Designing a nanobody against a Chloroflexota histidinol phosphate phosphatase

A phenylalanine on one of the target's helices presents its ring to the binder, with a glutamate next door and methionines nearby. The target is histidinol phosphate phosphatase from Chloroflexota, possibly just one domain of it, and the binder is a nanobody (VHH). All structures and binding effects here are predicted, and none is measured.

Target sequence: MDEGRRAHVSAVSDLKDAVLLTSELNTLAHYGRAEAWQRLVDATCIQRTWGDAYGYALVATGRAEIMVDPITEVWDCDPLPVTLEEAGGTFTDWRGRPTIYGGEAIATNGMLFEQVMGLVAGTRRAGQRGQTGL

Starting nanobody: QVQLQESGGGLVQAGGSLRLSCAASGSDYDYLSIGWYRQAPGKEREQVAGIISSGYPYYADSVKGRFTISRDNDTVYLQMNSLKPEDTAVYYCAAFVYIDEEYGRAKKYWGQGTQVTVSS

This is the structural model for those sequences.
Amino acid sequence: MDEGRRAHVSAVSDLKDAVLLTSELNTLAHYGRAEAWQRLVDATCIQRTWGDAYGYALVATGRAEIMVDPITEVWDCDPLPVTLEEAGGTFTDWRGRPTIYGGEAIATNGMLFEQVMGLVAGTRRAGQRGQTGL
Amino acid sequence: QVQLQESGGGLVQAGGSLRLSCAASGSDYDYLSIGWYRQAPGKEREQVAGIISSGYPYYADSVKGRFTISRDNDTVYLQMNSLKPEDTAVYYCAAFVYIDEEYGRAKKYWGQGTQVTVSS
Repeated sequence: MDEGRRAHVSAVSDLKDAVLLTSELNTLAHYGRAEAWQRLVDATCIQRTWGDAYGYALVATGRAEIMVDPITEVWDCDPLPVTLEEAGGTFTDWRGRPTIYGGEAIATNGMLFEQVMGLVAGTRRAGQRGQTGL
Repeated sequence: QVQLQESGGGLVQAGGSLRLSCAASGSDYDYLSIGWYRQAPGKEREQVAGIISSGYPYYADSVKGRFTISRDNDTVYLQMNSLKPEDTAVYYCAAFVYIDEEYGRAKKYWGQGTQVTVSS
């Protein structure tokens, strides 16, 4: 049983004041997210690494603002949407869809959701398209 | 292009209620979130509340417990209860839309705004 008080996300509304989290730095480059991560780093004030469960709990309790993971397993995510929603935040994939099945995840305090999505929704390569059949 | 039409603003006494509406239309209507911002004279525009595509709402601390955002199809509502003079501002609807899946791009569209004035 949790404490008698409901968890609550922080009220930080500007990225320059935000604490940014990820589980493992090496997975960001491995899964093609290094540019998105760098944009988040450049916009936020503090970056830390914490294990999956702890990072999301820090967002839900208002101790950090943003948690991003470029690779997730469904069983690690199963409780997170409810946890973040009850705390007043968001839990989505990197396309902003509220799902645990995306294989990737972003949690925010809600007030930063659009700013975060704007930074992770960048152009992958100049002139690159799906015409190669990939 | 997404177009947004706000309505429901006006003059109300402190403690009163107003309900804002935002009707969204456009060809690429697959949005990530839609919500409300406000700008008081001499202040920066601030986010008030938003709702993501699943229906999850989020709120600024200053309005929690007093304002409720909800969505019905292409219309988003902001129910504003227990209004205070500090809530006086122009309220803007904004939609955050995913416009380029290949390149992962998103864009924000704004309404023209509706005035809310709360008198003592």

Residues are numbered sequentially along each chain, not by an antibody scheme. Every edit is to the binder, whose variable loops are CDR1, CDR2 and CDR3. Each candidate is built from, and compared with, the best design so far, called the baseline.

1. Q: What happens with two CDR2 edits, Y to K at position 56 and Y to R at position 58? Y56 lies against target E85 and hydrogen-bonds to it, while Y58 rests on target T90, G110 and M111. A: The pair is predicted to impair binding and is dropped. No reliable bound structure emerges. Lysine could in principle pair with E85, but losing two rings may cost more surface contact than flexible, charged side chains can restore.

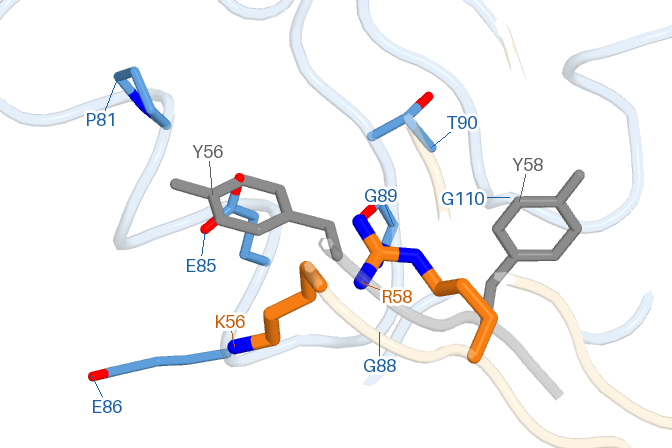
Y to K at position 56 and Y to R at position 58 near target E85, T90 and G110, with old side chains gray, new ones orange and target residues blue. Throughout, dashed lines are the polar contacts of just the one model drawn; the text follows the consensus of the predictions, so the two can differ.

2. Q: How does the binder respond to Y to H at position 58, plus three CDR3 edits: F to K at position 96, E to Y at position 101 and Y to S at position 103? Y58 covers target T90, G110 and M111, and F96 sits against target E114 and M117. E101 grazes target R95, and Y103 brushes target A121 to R124 and R129. A: This candidate is expected to be a weaker binder, so the baseline stands. Its placement is uncertain. Reduced nonpolar contact at 58 and 96 is a plausible cause, though the four edits cannot be separated.

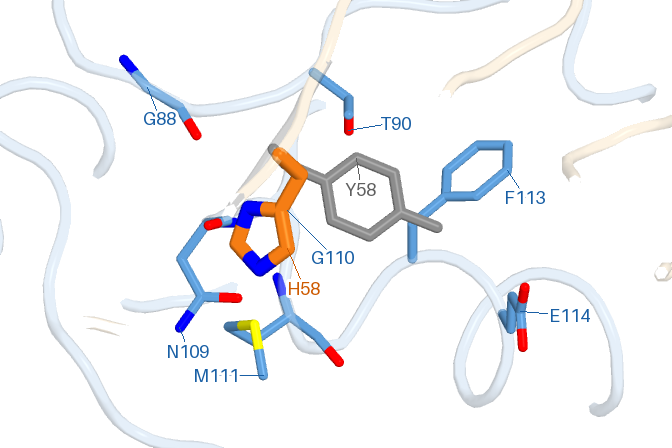
Y to H at position 58, overlaid on the baseline pose, near target T90, G110, M111 and F113.

3. Q: What does A to N at position 106 do? This CDR3 alanine makes only a glancing contact with target A121. A: The edit is predicted to improve binding and joins the baseline. N106 hydrogen-bonds to the backbone of target M117. The amide probably helps by reaching a polar partner that alanine's methyl group cannot use.

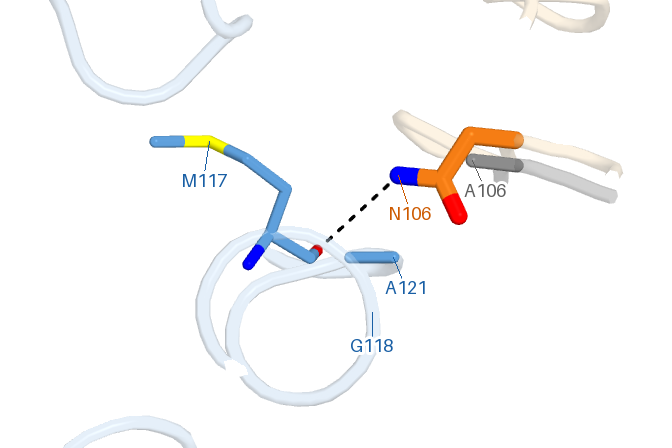
A to N at position 106 beside target M117, G118 and A121.

4. Q: What follows from S to D at position 54 together with Y to R at position 56? In CDR2, S54 touches target P98 and Y56 leans on target E85. A: The combination is predicted to impair binding sharply and is set aside. The model cannot place the binder with confidence. Arginine looks like a natural partner for E85, but that logic is not enough in this background, and neither edit can be blamed alone.

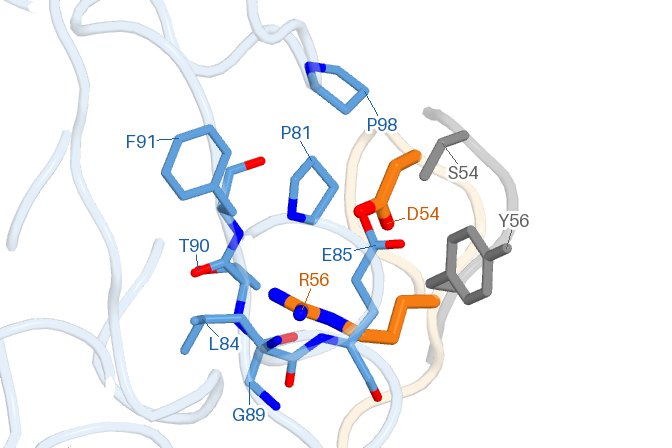
S to D at position 54 and Y to R at position 56, overlaid on the baseline pose, near target E85, T90 and P98.

5. Q: What is the effect of L to V at position 32? This CDR1 leucine nestles against target G96 and the ring of target F113. A: A much weaker binder is expected, and L32 stays. No dependable pose is found. Valine is shorter and branches closer to the backbone, so with the present neighbours it may fit poorly around F113.

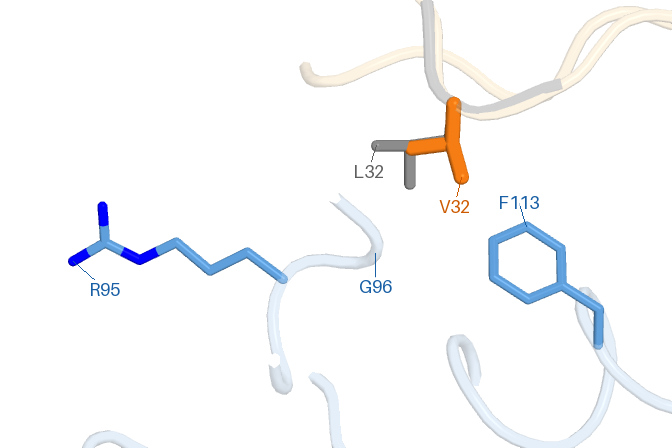
L to V at position 32, overlaid on the baseline pose, near target R95, G96 and F113.

6. Q: How does K to Y at position 107 fare? This CDR3 lysine has no lasting contact with the target. A: The edit is predicted to be very harmful and is discarded. The binding arrangement becomes uncertain, which the contacts do not explain. An indirect effect on the shape of CDR3 is one possibility.

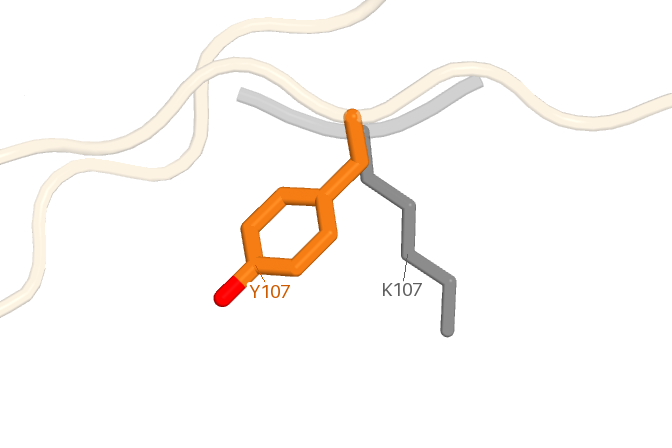
K to Y at position 107, with no target residue near enough to draw.

7. Q: What if L to V at position 32 is paired with I to L at position 52? L32 contacts target G96 and F113, while I52, in CDR2, contacts target P98 and F113. A: Together they are predicted to impair binding severely, and the baseline is unchanged. The complex has no trustworthy pose. Both side chains remain nonpolar, so the difficulty is probably one of shape, and L52 alone does not compensate for V32.

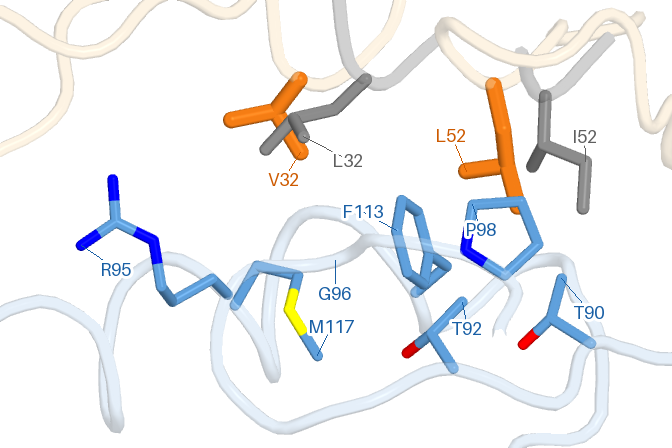
L to V at position 32 and I to L at position 52 among target T90, G96, P98 and F113.

8. Q: What comes of S to D at position 33? This CDR1 serine lies against target F113 and hydrogen-bonds to target E114. A: The candidate is expected to be a far weaker binder and is not kept. Its position on the target is unresolved. Aspartate likely replaces a hydrogen-bond donor with a negative charge that repels E114.

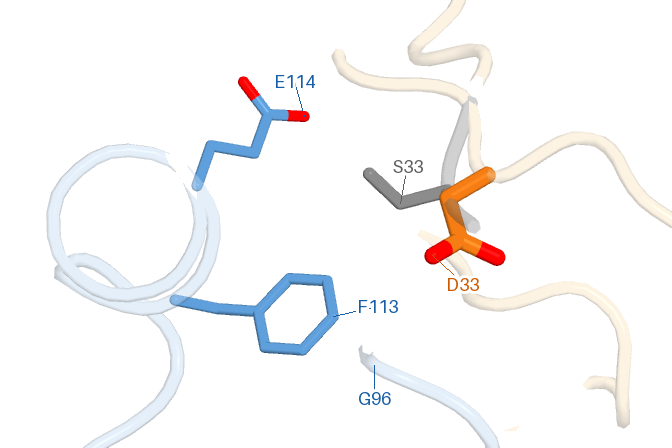
S to D at position 33, overlaid on the baseline pose, near target F113 and E114.

9. Q: How does F to V at position 96 affect the complex? The F96 ring lies along target E114 and M117. A: This edit is predicted to be very harmful, so F96 remains. No convincing docked structure results. Valine may be too short to cover this stretch of helix.

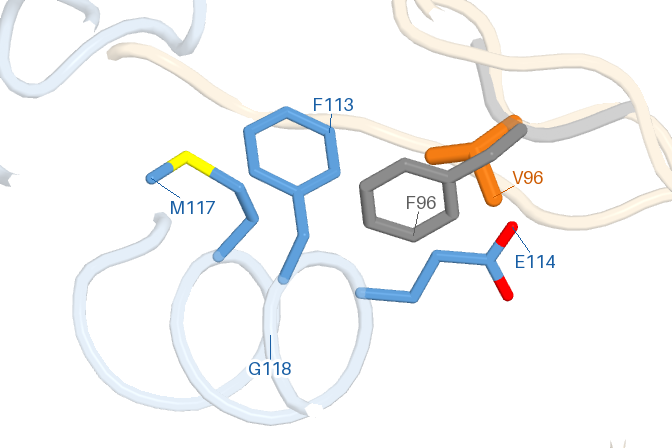
F to V at position 96 facing target F113, E114, M117 and G118.

10. Q: And F to Y at position 96, which adds a hydroxyl to the ring resting on target E114 and M117? A: It is predicted to impair binding and is not carried forward. Y96 keeps both contacts and adds a hydrogen bond to the backbone of target G118, so the contacts alone do not account for the result. Perhaps shedding water from the hydroxyl costs more than the bond returns.

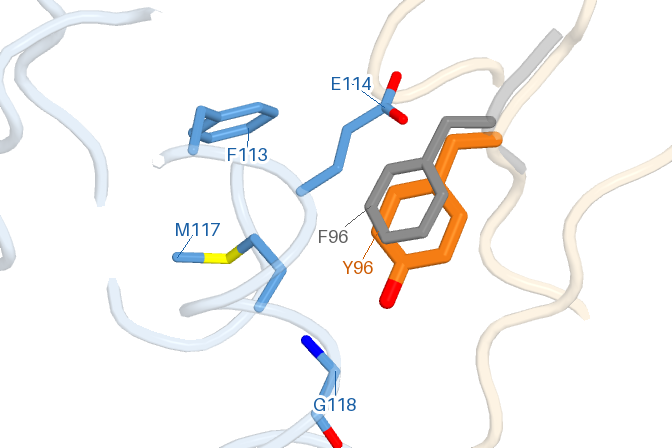
F to Y at position 96 alongside target E114, M117 and G118.

11. Q: What does S to R at position 33 bring? The serine touches target F113 and donates a hydrogen bond to target E114. A: A far weaker binder is expected, and S33 is retained. The model settles on no clear pose. Arginine complements E114 in charge but is probably too bulky here. Taken with the aspartate result, this suggests a need for a small, neutral donor.

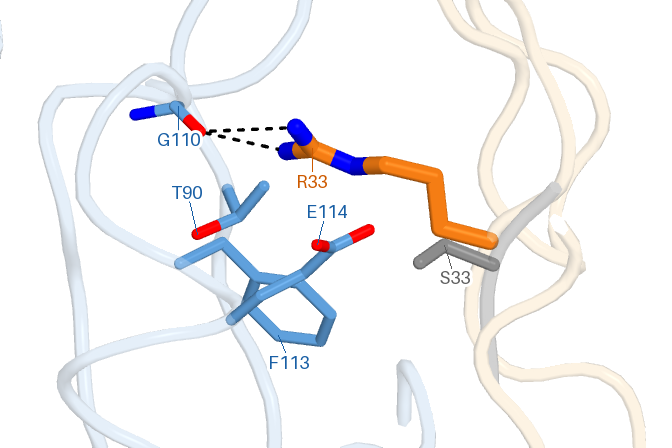
S to R at position 33 near target T90, G110, F113 and E114.

12. Q: What results from S to A at position 33, Y to L at position 58, F to R at position 96 and Y to N at position 103? On the target, S33 engages F113 and E114, Y58 covers T90, G110 and M111, and F96 meets E114 and M117. Y103 shares a backbone-to-backbone hydrogen bond with target G122. A: The set is predicted to impair binding greatly and is dropped. No pose can be trusted. Losing the serine hydroxyl and three rings at once offers several possible causes, none of them isolated.

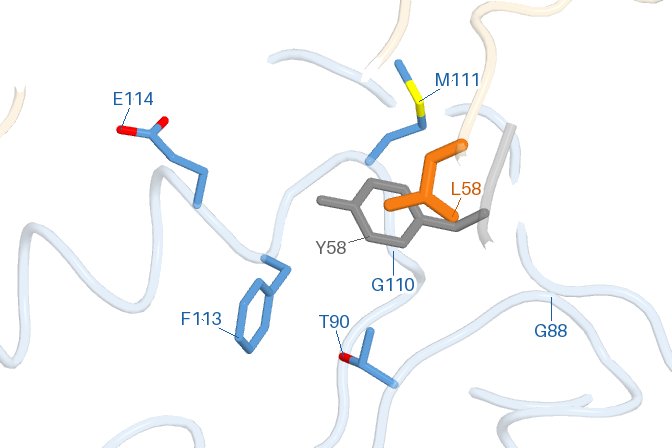
Y to L at position 58 near target T90, G110, M111 and F113.

13. Q: How does Y to Q at position 58 fare by itself? The tyrosine spans target T90, G110 and M111. A: The edit is predicted to be very harmful, and Y58 stays. The binder's placement is again in doubt. This patch probably needs a broad, flat ring, which would also fit the setbacks of the candidates carrying arginine, histidine or leucine here.

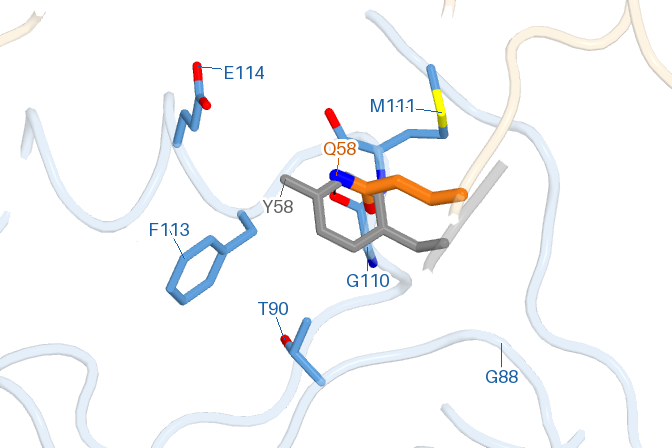
Y to Q at position 58 opposite target T90, G110 and M111.

14. Q: What happens on combining L to V at position 32, I to L at position 52, Y to R at position 56 and F to L at position 96? On the target, L32 touches G96 and F113, I52 touches P98 and F113, Y56 touches E85, and F96 touches E114 and M117. A: This candidate is expected to be a stronger binder, and all four edits enter the baseline. V32 keeps F113, L52 meets T90 and F113, R56 lies against E85 and forms a salt bridge with it, and L96 keeps E114. Binder Y58 now reaches F113, and binder Y98 gains contact with target R97 and a hydrogen bond to the backbone of target R95. The backbone bond from binder G104 to target G122 is lost. Three of these edits appeared in earlier setbacks, so the side chains probably repack as a group, and no single edit earns the credit.

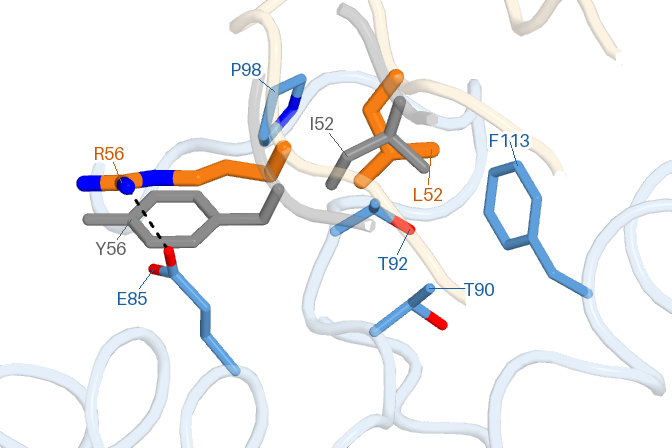
I to L at position 52 and Y to R at position 56 against target E85, T90, P98 and F113.

15. Q: What is the effect of I to R at position 34 with S to D at position 54? I34, in CDR1, only skims target E114, and S54 rests on target P98. A: The pair is predicted to be helpful, and both edits are kept. R34 has no persistent target contact, while D54 stays on P98. Elsewhere, binder D30 gains a salt bridge with target R95, L52 reaches P98, and L96 reaches target M117. Contacts from binder D61 to target A11 and from binder Y98 to target R97 disappear. The benefit may come from a small shift in how the loops sit, since neither new residue adds a direct contact.

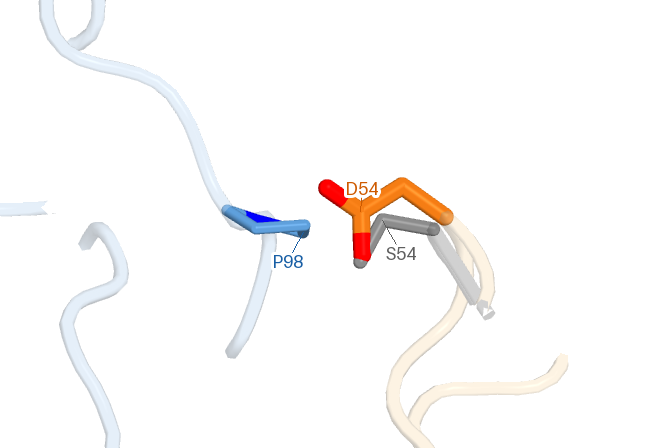
S to D at position 54 next to target P98.

16. Q: How does the binder take S to G at position 33, L to F at position 52, R to Q at position 56 and P to L at position 57? S33 hydrogen-bonds to target E114, and L52 sits among target T90, T92, P98 and F113. R56 forms a salt bridge with target E85, which P57 just brushes. A: A much weaker binder is expected, so none of these edits survives. The prediction gives no firm pose. Lost bonds to both glutamates, crowding at 52 or looser loops could each contribute.

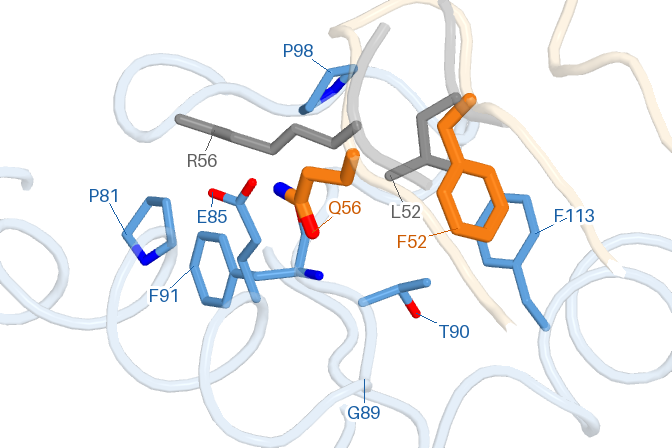
L to F at position 52 and R to Q at position 56, overlaid on the baseline pose, near target E85, T90, P98 and F113.

17. Q: What does E to D at position 101 do? This CDR3 glutamate now lies against target R95. A: The edit is predicted to improve binding and is adopted. D101 keeps the negative charge but makes no consistent target contact, so direct contacts do not explain the gain. The shorter side chain may suit the loop's own conformation.

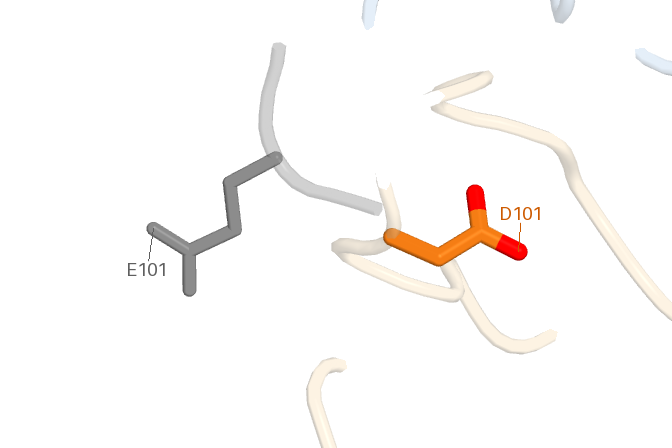
E to D at position 101, with the earlier binder overlaid on the candidate's pose and no target residue near enough to draw.

18. Q: What follows from N to Y at position 106? The asparagine hydrogen-bonds to the backbone of target M117. A: The edit is predicted to be harmful, and N106 stays. Y106 hydrogen-bonds to the backbones of target W94 and R95 and lies against target R95, M117 and A121. Binder D100 also gains a salt bridge with target R124. These additions do not explain the decline, but the bond to M117 is gone, and the large ring may strain the loop.

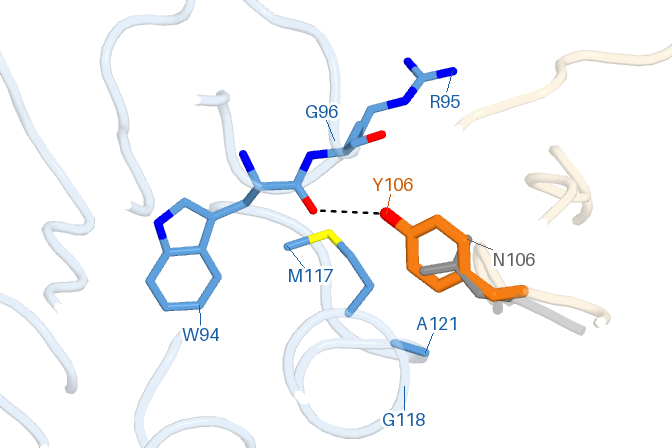
N to Y at position 106 among target W94, R95, M117 and A121.

The best design overall is candidate 17, which carries V32, R34, L52, D54, R56, L96, D101 and N106. It is expected to be a far stronger binder than the starting nanobody, and its interface is modelled with confidence.

Final sequence: QVQLQESGGGLVQAGGSLRLSCAASGSDYDYVSRGWYRQAPGKEREQVAGILSDGRPYYADSVKGRFTISRDNDTVYLQMNSLKPEDTAVYYCAALVYIDDEYGRNKKYWGQGTQVTVSS

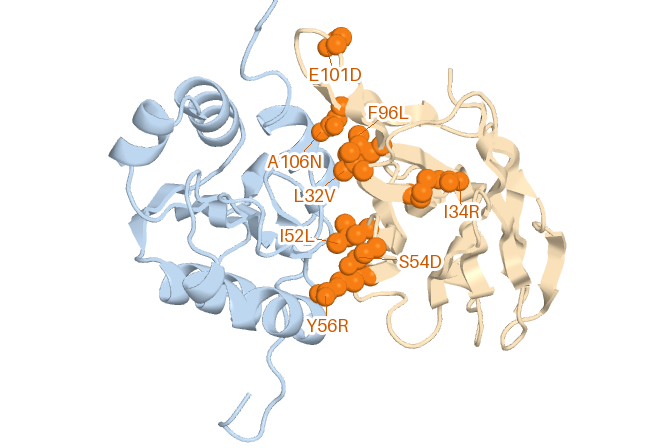
The whole final complex, with the target pale blue, the binder pale orange and side chains that differ from the start shown as orange spheres.

What does this target want from a binder? The predictions favor close nonpolar packing around target F113, supplied by binder V32, L52 and the ring of Y58. That ring also covers target T90, G110 and M111, with framework residues Q47 and A60 joining it on M111. Against target E114 and M117, position 96 appears to need a nonpolar side chain longer than valine: phenylalanine in the starting context, or leucine alongside its companion edits.

Polar partners surround this core. Target E114 takes hydrogen bonds from binder S33 and Y37 and a salt bridge from binder K108, while target E85 pairs with binder R56. Binder D30 pairs with target R95 and R97, and binder Y98 rests on R95. In CDR3, the compact amide of N106 bonds to the backbone of target M117, and G104 regains its backbone bond with target G122.

The predictions argue against charge or bulk at position 33, removing the ring at 58, valine or tyrosine at 96, and tyrosine at 106 or 107. They favor keeping V32, L52, R56 and L96 as a set, and judging each edit in context, because extra contacts do not always bring stronger predicted binding.